How can a small helical protein cover a surface where greasy side chains lie among acids, bases and exposed backbone? Burying hydrocarbon is usually favorable, but a polar group stripped of water needs a new partner. This site on chloramphenicol acetyltransferase, built mostly of strands and loops, poses both problems together.

Target sequence: MKKININQWKRKQTFDFYKNMDIPRYQVTVDLDVSGFYAYVKKNKLSFYFSFMWLVLKELNQIENFKYRFIEGEPYIFDVVSPSFTDKVEDGDTFKIVNTPYIDDIHKFQESAIKKSNDQGNVFINLDDEVRQDLVYITTFPWAKFTHASHPTNLDSKDAIPRIGWAKFEKIGHQMMMPFTIEVHHAFVDGFHVGKLINAIENTLKEY

Starting binder, 70 residues: SRRRERVRFLVNRVEELIGEVIAFGQRGKLEELREILRELRDRARGDREAFRRVEQLLRLVESQIRRARQ

Structure prediction before any mutation:
């Protein structure tokens, strides 16, 4: 990680305004057409969960704004951020927290993520791993279709880890529509950057 | 200190996860959360505020375990 020189940072004024705001995180929810991507994933015998997680992390890692964190109240940037995800294995019905390195290869990433989850067994969380600041939190809501859901969250105004989730998708004819949500810290991420991420995800989804 | 910051970060994160476990009906994880909170209590020694927060969370989780057995 690298410390940001605030006095030379073009975000200095925006950062200073939001860094002490009581509720500085905001959330955006959109619907994504995952039809082509879902078909690709099935054809290649990949997990949709890990494949879509990979796609999101791939695009998120291309935008500096999602890689800023507070370290001892100061802004730092990480080179790569990696997912900390809930394991939603249907036949196991296991809710545990697993983190795995981002790998710029969809097959290797899925293999690594599955191995990490299996190696963790019934351990709910590894605290030494979860203390890392180069994480992005991934949670899904597989029980129902909804247009918006919120989850319990802490009020630490210096918690800038992005929180990402998606819900059960719906097949309407040949279209698979899936709600997608992201929560970010406004000291680091403006609506423009969220829009840039969402557009990049949509464009990449269309390539499958 | 950096150590205190890390412990307080973990307490905040675990509190968030407890809320998710309760909200989404994953009561089978409550005993594991209790053990995690006991570990965090040990790490919070010397930080009176964090220690007290962990004790409160322990009481909540233990209450939820007791209800699940009834």
């Amino acid at each position: 990680m690298k410390k940001i020189n605030i006095n030379q940072w073009k975000r200095k004024q925006t950062f200073d305004f939001y860094k002490n705001m009581d509720i500085p995180r905001y959330q955006v929810t959109v619907d994504l057409d995952v039809s082509g991507f879902y078909a690709y994933v099935k054809k290649n015998k990949l997990s949709f969960y890990f494949s879509f997680m990979w796609l999101v992390l791939k695009e998120l890692n291309q935008i500096e704004n999602f890689k800023y964190r507070f370290i001892e109240g100061e802004p730092y940037i990480f080179d790569v951020v990696s997912p900390s995800f809930t394991d939603k294995v249907e036949d196991g019905d296991t809710f545990k927290i697993v983190n795995t390195p981002y790998i710029d290869d969809i097959h290797k990433f899925q293999e690594s993520a599955i191995k990490k989850s299996n190696d963790q067994g019934n351990v709910f969380i590894n605290l030494d791993d979860e203390v890392r600041q180069d994480l992005v939190y991934i949670t899904t809501f597989p029980w129902a279709k909804f247009t918006h859901a919120s989850h319990p969250t802490n009020l630490d105004s210096k918690d800038a880890i992005p929180r990402i989730g998606w819900a059960k998708f719906e097949k309407i004819g040949h279209q698979m529509m899936m709600p997608f949500t992201i929560e970010v810290h406004h000291a680091f991420v403006d609506g423009f950057h969220v829009g840039k991420l969402i557009n990049a995800i949509e464009n990449t989804l269309k390539e499958y | 200190s950096r150590r205190r910051e890390r412990v307080r970060f973990l307490v905040n994160r675990v509190e968030e996860l407890i809320g998710e476990v309760i909200a989404f009906g994953q009561r089978g994880k409550l005993e594991e959360l209790r053990e995690i909170l006991r570990e965090l209590r040990d790490r919070a020694r010397g930080d009176r505020e964090a220690f007290r927060r962990v004790e409160q969370l322990l009481r909540l989780v233990e209450s939820q375990i007791r209800r699940a057995r009834q």

The structures and binding effects described here come from prediction, not measurement. Each step mutates the incumbent, the best design so far, and is compared with it.

## Step 1: Position 20

Is E to M at position 20 expected to enhance or reduce affinity? It is expected to enhance it. On the binder's first helix, E20 only grazes target F95, T139, H151 and P152, whereas methionine settles against F95. A flexible, nonpolar chain probably suits that ring better than a carboxylate does. M20 is carried forward.

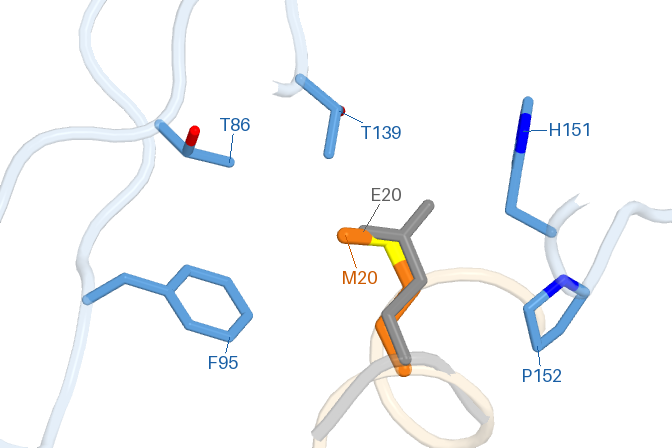
E to M at position 20 near target F95 and T139, with the old side chain gray, the new one orange and target residues blue. Dashes in these pictures mark polar contacts in a single prediction; the text follows the consensus of the predictions, so the two can differ.

## Step 2: Positions 16, 21 and 29

Do E to K at position 16, V to L at 21 and K to Q at 29 help or harm binding? They harm it, by prediction. Binder E16 forms a salt bridge with target R163 and hydrogen bonds with T153 and N154. Lysine pairs with target D159 instead, but brings positive charge near R163. Binder L21 adds contact with target F124, and Q29 bonds to the target's F95 backbone. The charge reversal is a plausible culprit, though not isolated here. The incumbent stays.

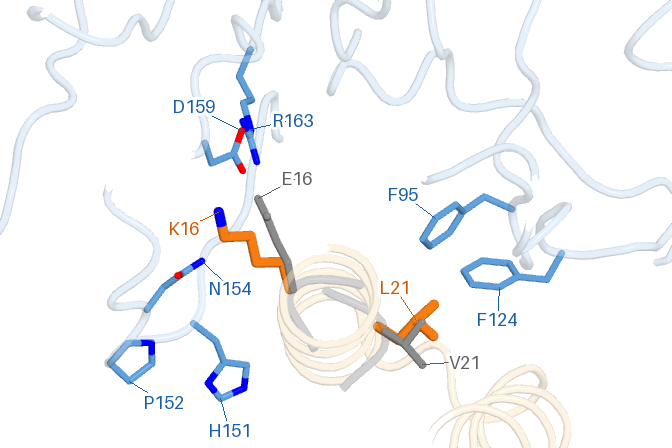
E to K at position 16 and V to L at 21, with target F95, F124, D159 and R163.

## Step 3: Positions 5, 29 and 32

With E to S at position 5, K to W at 29 and E to S at 32, would binding remain the same? Yes, roughly, in the model. Binder K29 touches target T94 and F124; tryptophan also reaches V89, F95, K96, N122 and V123. The serines, however, give up hydrogen bonds to the target backbone at E72 and F124. Gains and losses may cancel, and nothing is kept.

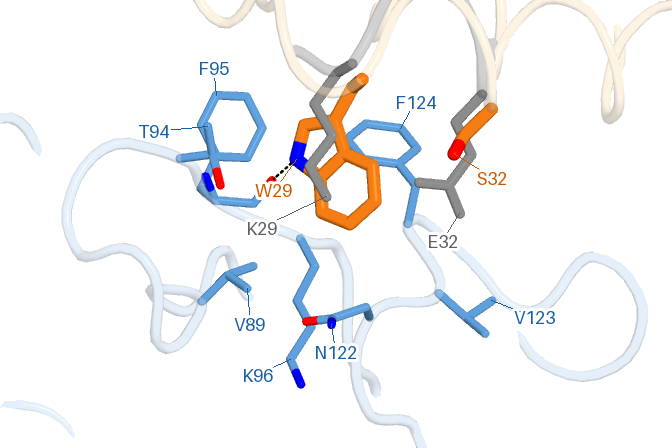
K to W at position 29 and E to S at 32, with target V89, F95 and F124.

## Step 4: Position 13

Does the variant with R to Q at position 13 bind less well than the incumbent? Yes, far less well, the prediction says. Binder R13 lies against target Y137 and forms a salt bridge with E130. Glutamine keeps the Y137 contact and bonds to target S84, but has no charge. Losing the ion pair probably explains much of the drop, and R13 stays.

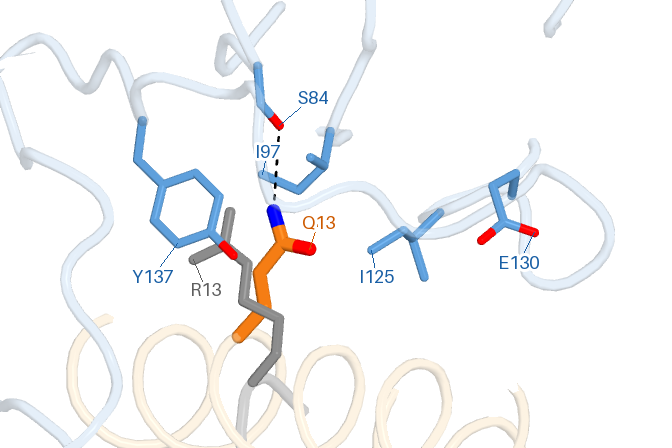
R to Q at position 13, with target S84, E130 and Y137.

## Step 5: Positions 5 and 13

Do E to K at position 5 and R to W at 13 weaken or strengthen binding? They greatly weaken predicted binding. The variant cannot be placed reliably, so its contacts are unknown. Binder E5 had bonded to the target's E72 backbone, and tryptophan cannot replace arginine's salt bridge to target E130. Step 4 casts suspicion on position 13, but either mutation could contribute. Both are dropped.

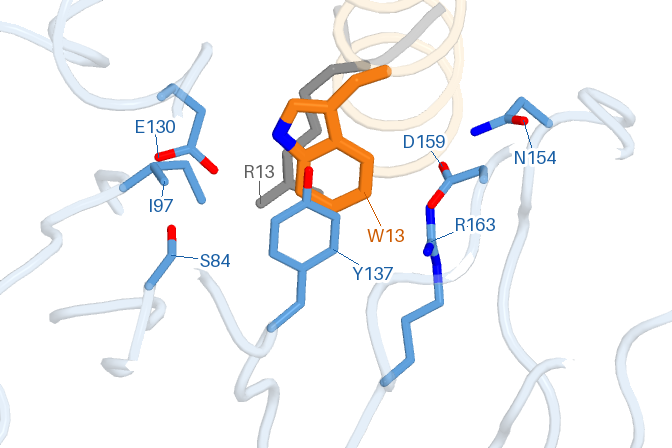
R to W at position 13, with the variant laid onto the earlier design's pose near target E130 and Y137.

## Step 6: Position 16

Is E to R at position 16 expected to raise or lower affinity? It is expected to lower it. Arginine finds a salt bridge with target E183, but sits near the target's positive R25 and R163 and gives up glutamate's bonds to T153 and N154. As with lysine in step 2, a new ion pair apparently cannot repay the repulsion and lost bonds. Binder E16 stays.

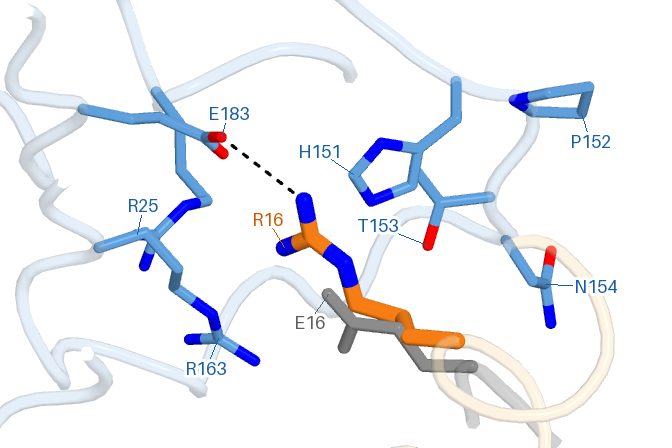
E to R at position 16, with target R25, R163 and E183.

## Step 7: Position 40

Does L to A at position 40 help or harm binding? Neither, really, as computed. On the binder's second helix, leucine touches target L127, which alanine cannot steadily reach. Other binder residues, including I36, also cover L127, perhaps making this contact dispensable. The incumbent is unchanged.

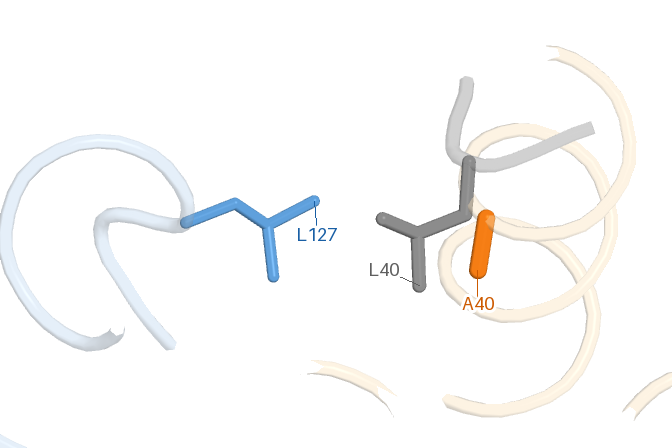
L to A at position 40, with target L127.

## Step 8: Positions 14, 16 and 36

Would binding stay the same with V to W at position 14, E to N at 16 and I to V at 36? No, it is predicted to fall sharply. No trustworthy arrangement of the complex emerges. Binder V14 had only skimmed target L127, and tryptophan may not fit there. Asparagine removes the charge facing target R163, while valine shortens a side chain that met target F124 and L127. The blame cannot be divided, and all three are discarded.

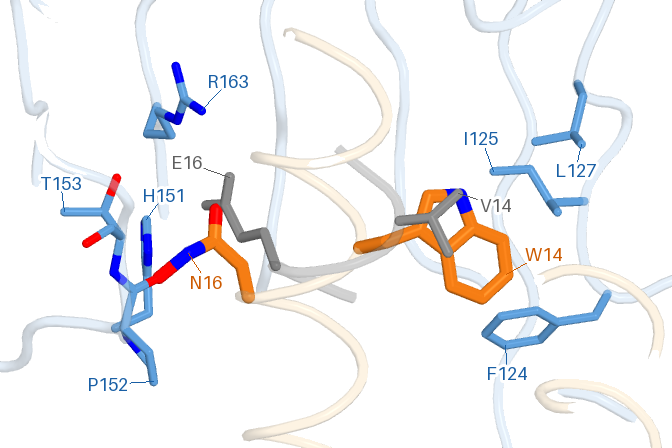
E to N at position 16 and V to W at 14, with target L127, T153 and R163.

## Step 9: Position 9

Does the variant with F to Y at position 9 bind less well? No, it is modelled to bind about as well. Binder F9 rests against target V131, Q133 and I161. Tyrosine trades V131 for D159 and bonds to the target backbone at F70 and K158. Those bonds may merely repay the cost of taking its hydroxyl out of water. The mutation is not kept.

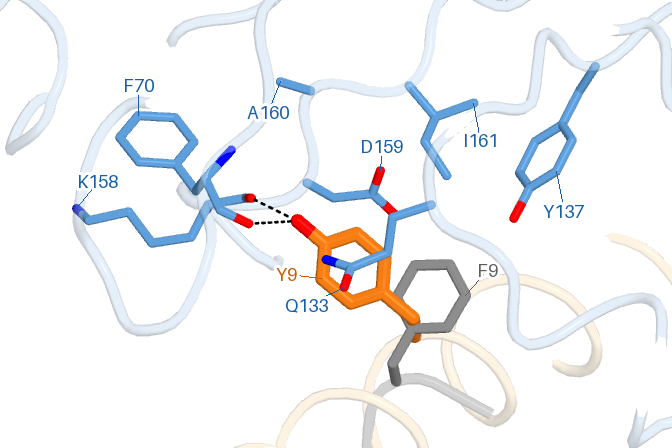
F to Y at position 9, with target F70, Q133, K158 and I161.

## Step 10: Positions 5 and 19

Do E to Y at position 5 and G to A at 19 weaken or strengthen binding? Neither; predicted binding holds steady. Tyrosine lies along target I71 and E72, bonding to the backbone of F70 where glutamate used that of E72. Alanine firms up a faint contact with target P152. These modest changes seem to add little, and the incumbent stands.

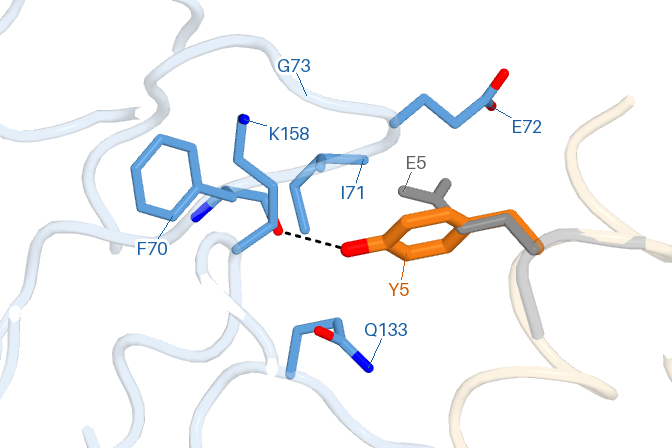
E to Y at position 5, with target F70, I71 and E72.

## Step 11: Position 17

Should L to E at position 17 enhance or reduce affinity? It is expected to reduce it severely. Binder L17 nestles against target I97 and F124, while the variant has no dependable modelled placement. The likely cause is a carboxylate facing hydrophobic side chains that cannot compensate its charge. L17 stays.

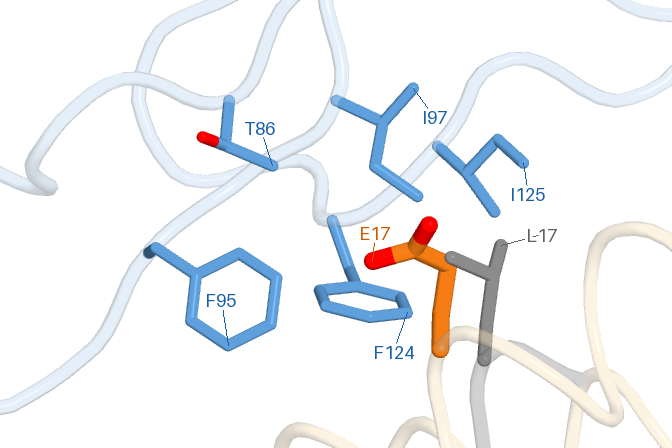
L to E at position 17, with target F95, I97 and F124.

## Step 12: Positions 9 and 29

Do F to H at position 9 and K to W at 29 help or harm binding? They help, according to the prediction. Histidine keeps contact with target V131 and Q133 but loses I161. Where lysine met target T94 and F124, tryptophan spreads across V89, F95, K96, N122, V123 and F124 and bonds to the F95 backbone. That broad coverage is a tempting explanation, but neither mutation is tested alone, and W29 brought no net gain in step 3. Both are carried forward.

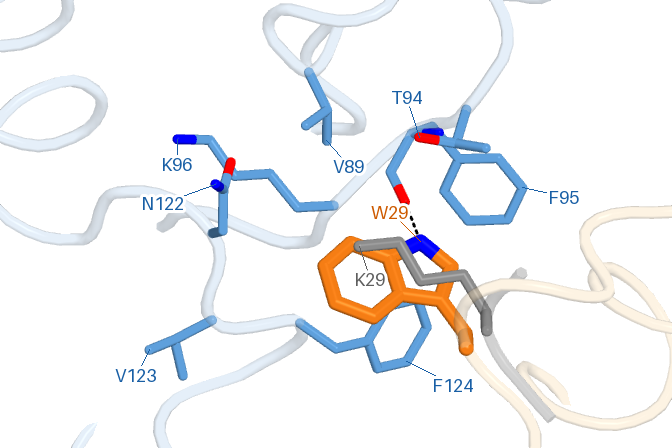
K to W at position 29, with target V89, F95, N122 and F124.

## Step 13: Positions 24, 39 and 48

If F to Q at position 24, E to Y at 39 and R to P at 48 were the only differences, would binding remain the same? No, computed binding would increase. Binder F24 only brushes target F141, whereas glutamine lies against F95 and W143. Tyrosine gives target L127 a ring to lean on where glutamate hardly reached. Position 48, in the binder's third helix, has no lasting target contact before or after. Closer packing may explain the gain, though no mutation earns individual credit. All three join the incumbent.

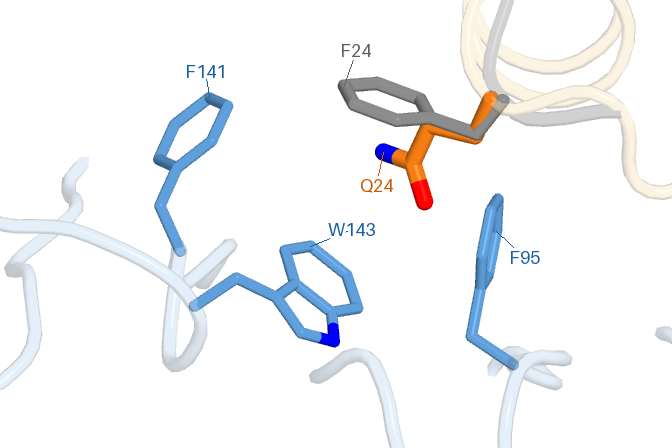
F to Q at position 24, with target F95, F141 and W143.

## Step 14: Position 26

Does the variant with Q to A at position 26 bind less well? No, about equally, by prediction. From a binder loop, glutamine touches target T94 and F95 and bonds to the backbone of D93 and F95. Alanine retains only the T94 contact. Water may replace those bonds at little cost. The incumbent keeps Q26.

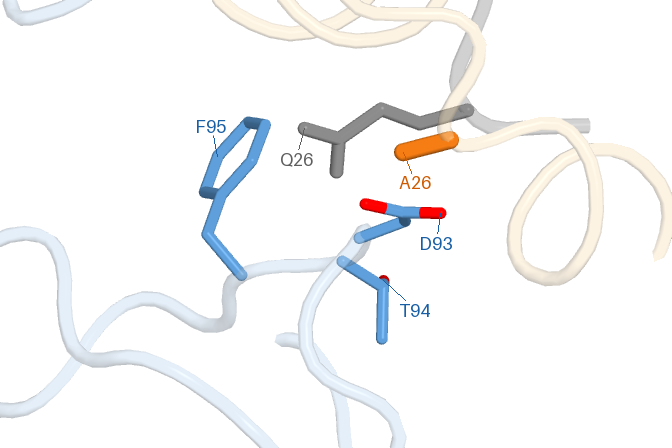
Q to A at position 26, with target D93, T94 and F95.

## Step 15: Positions 2 and 12

Do R to N at position 2 and N to Y at 12 weaken or strengthen binding? Neither; modelled binding is about level. Binder N2 largely loses arginine's hold on target I71 and E72. Tyrosine keeps contact with target N154 and exchanges a hydrogen bond to D156 for packing against L155 and D156. The effects may be small or offsetting, and neither mutation is adopted.

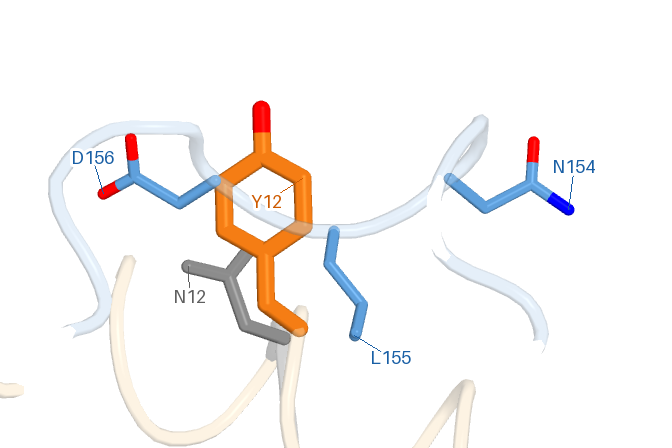
N to Y at position 12, with target N154, L155 and D156.

## Step 16: Position 13

Is R to Y at position 13 expected to enhance or reduce affinity? It is expected to reduce it greatly. Tyrosine contacts target I97 and Y137 and bonds to the backbone of S84 and I138, but the E130 salt bridge disappears. The binder also shifts, losing contacts near its N-terminus with target I71 and E72. As with glutamine and tryptophan, a neutral side chain seems unable to substitute for arginine. The incumbent stays.

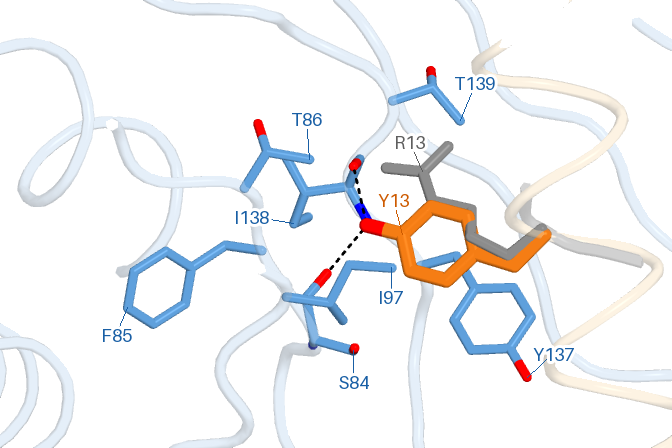
R to Y at position 13, with the old binder laid onto the new pose near target S84, Y137 and I138.

## What this target wants

The best design comes from step 13 and is predicted to bind far better than the start. It carries the new residues H9, M20, Q24, W29, Y39 and P48.

Final sequence: SRRRERVRHLVNRVEELIGMVIAQGQRGWLEELREILRYLRDRARGDPEAFRRVEQLLRLVESQIRRARQ

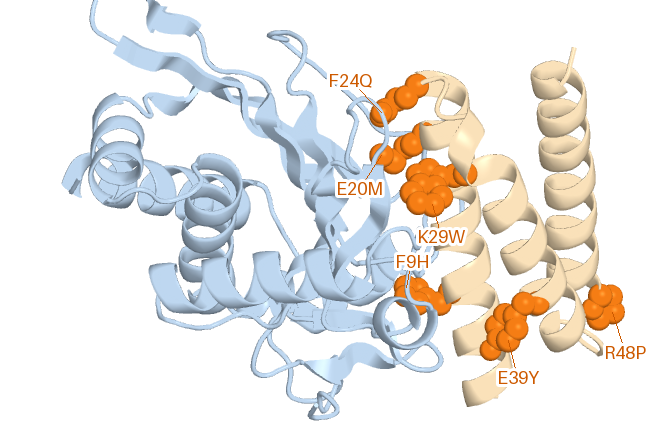
The final complex, with the target pale blue, the binder pale orange and side chains that differ from the start as orange spheres.

The predictions favor a first helix that matches the site's alternating chemistry: arginine at 13 for target E130 and Y137, glutamate at 16 for target R163, T153 and N154, and leucine at 17 for target I97 and F124. Methionine at 20, against target F95, is the only gain traced to a single mutation. Binder H9 with W29, and Q24 with Y39 and P48, are favored as groups, plausibly through fuller coverage of target F95, F124 and L127.

Binder positions 26 and 40 tolerate alanine, and extra hydrogen bonds from position 9 bring no clear predicted benefit. The predictions argue against a neutral residue at 13, a positive one at 16 and an acid at 17.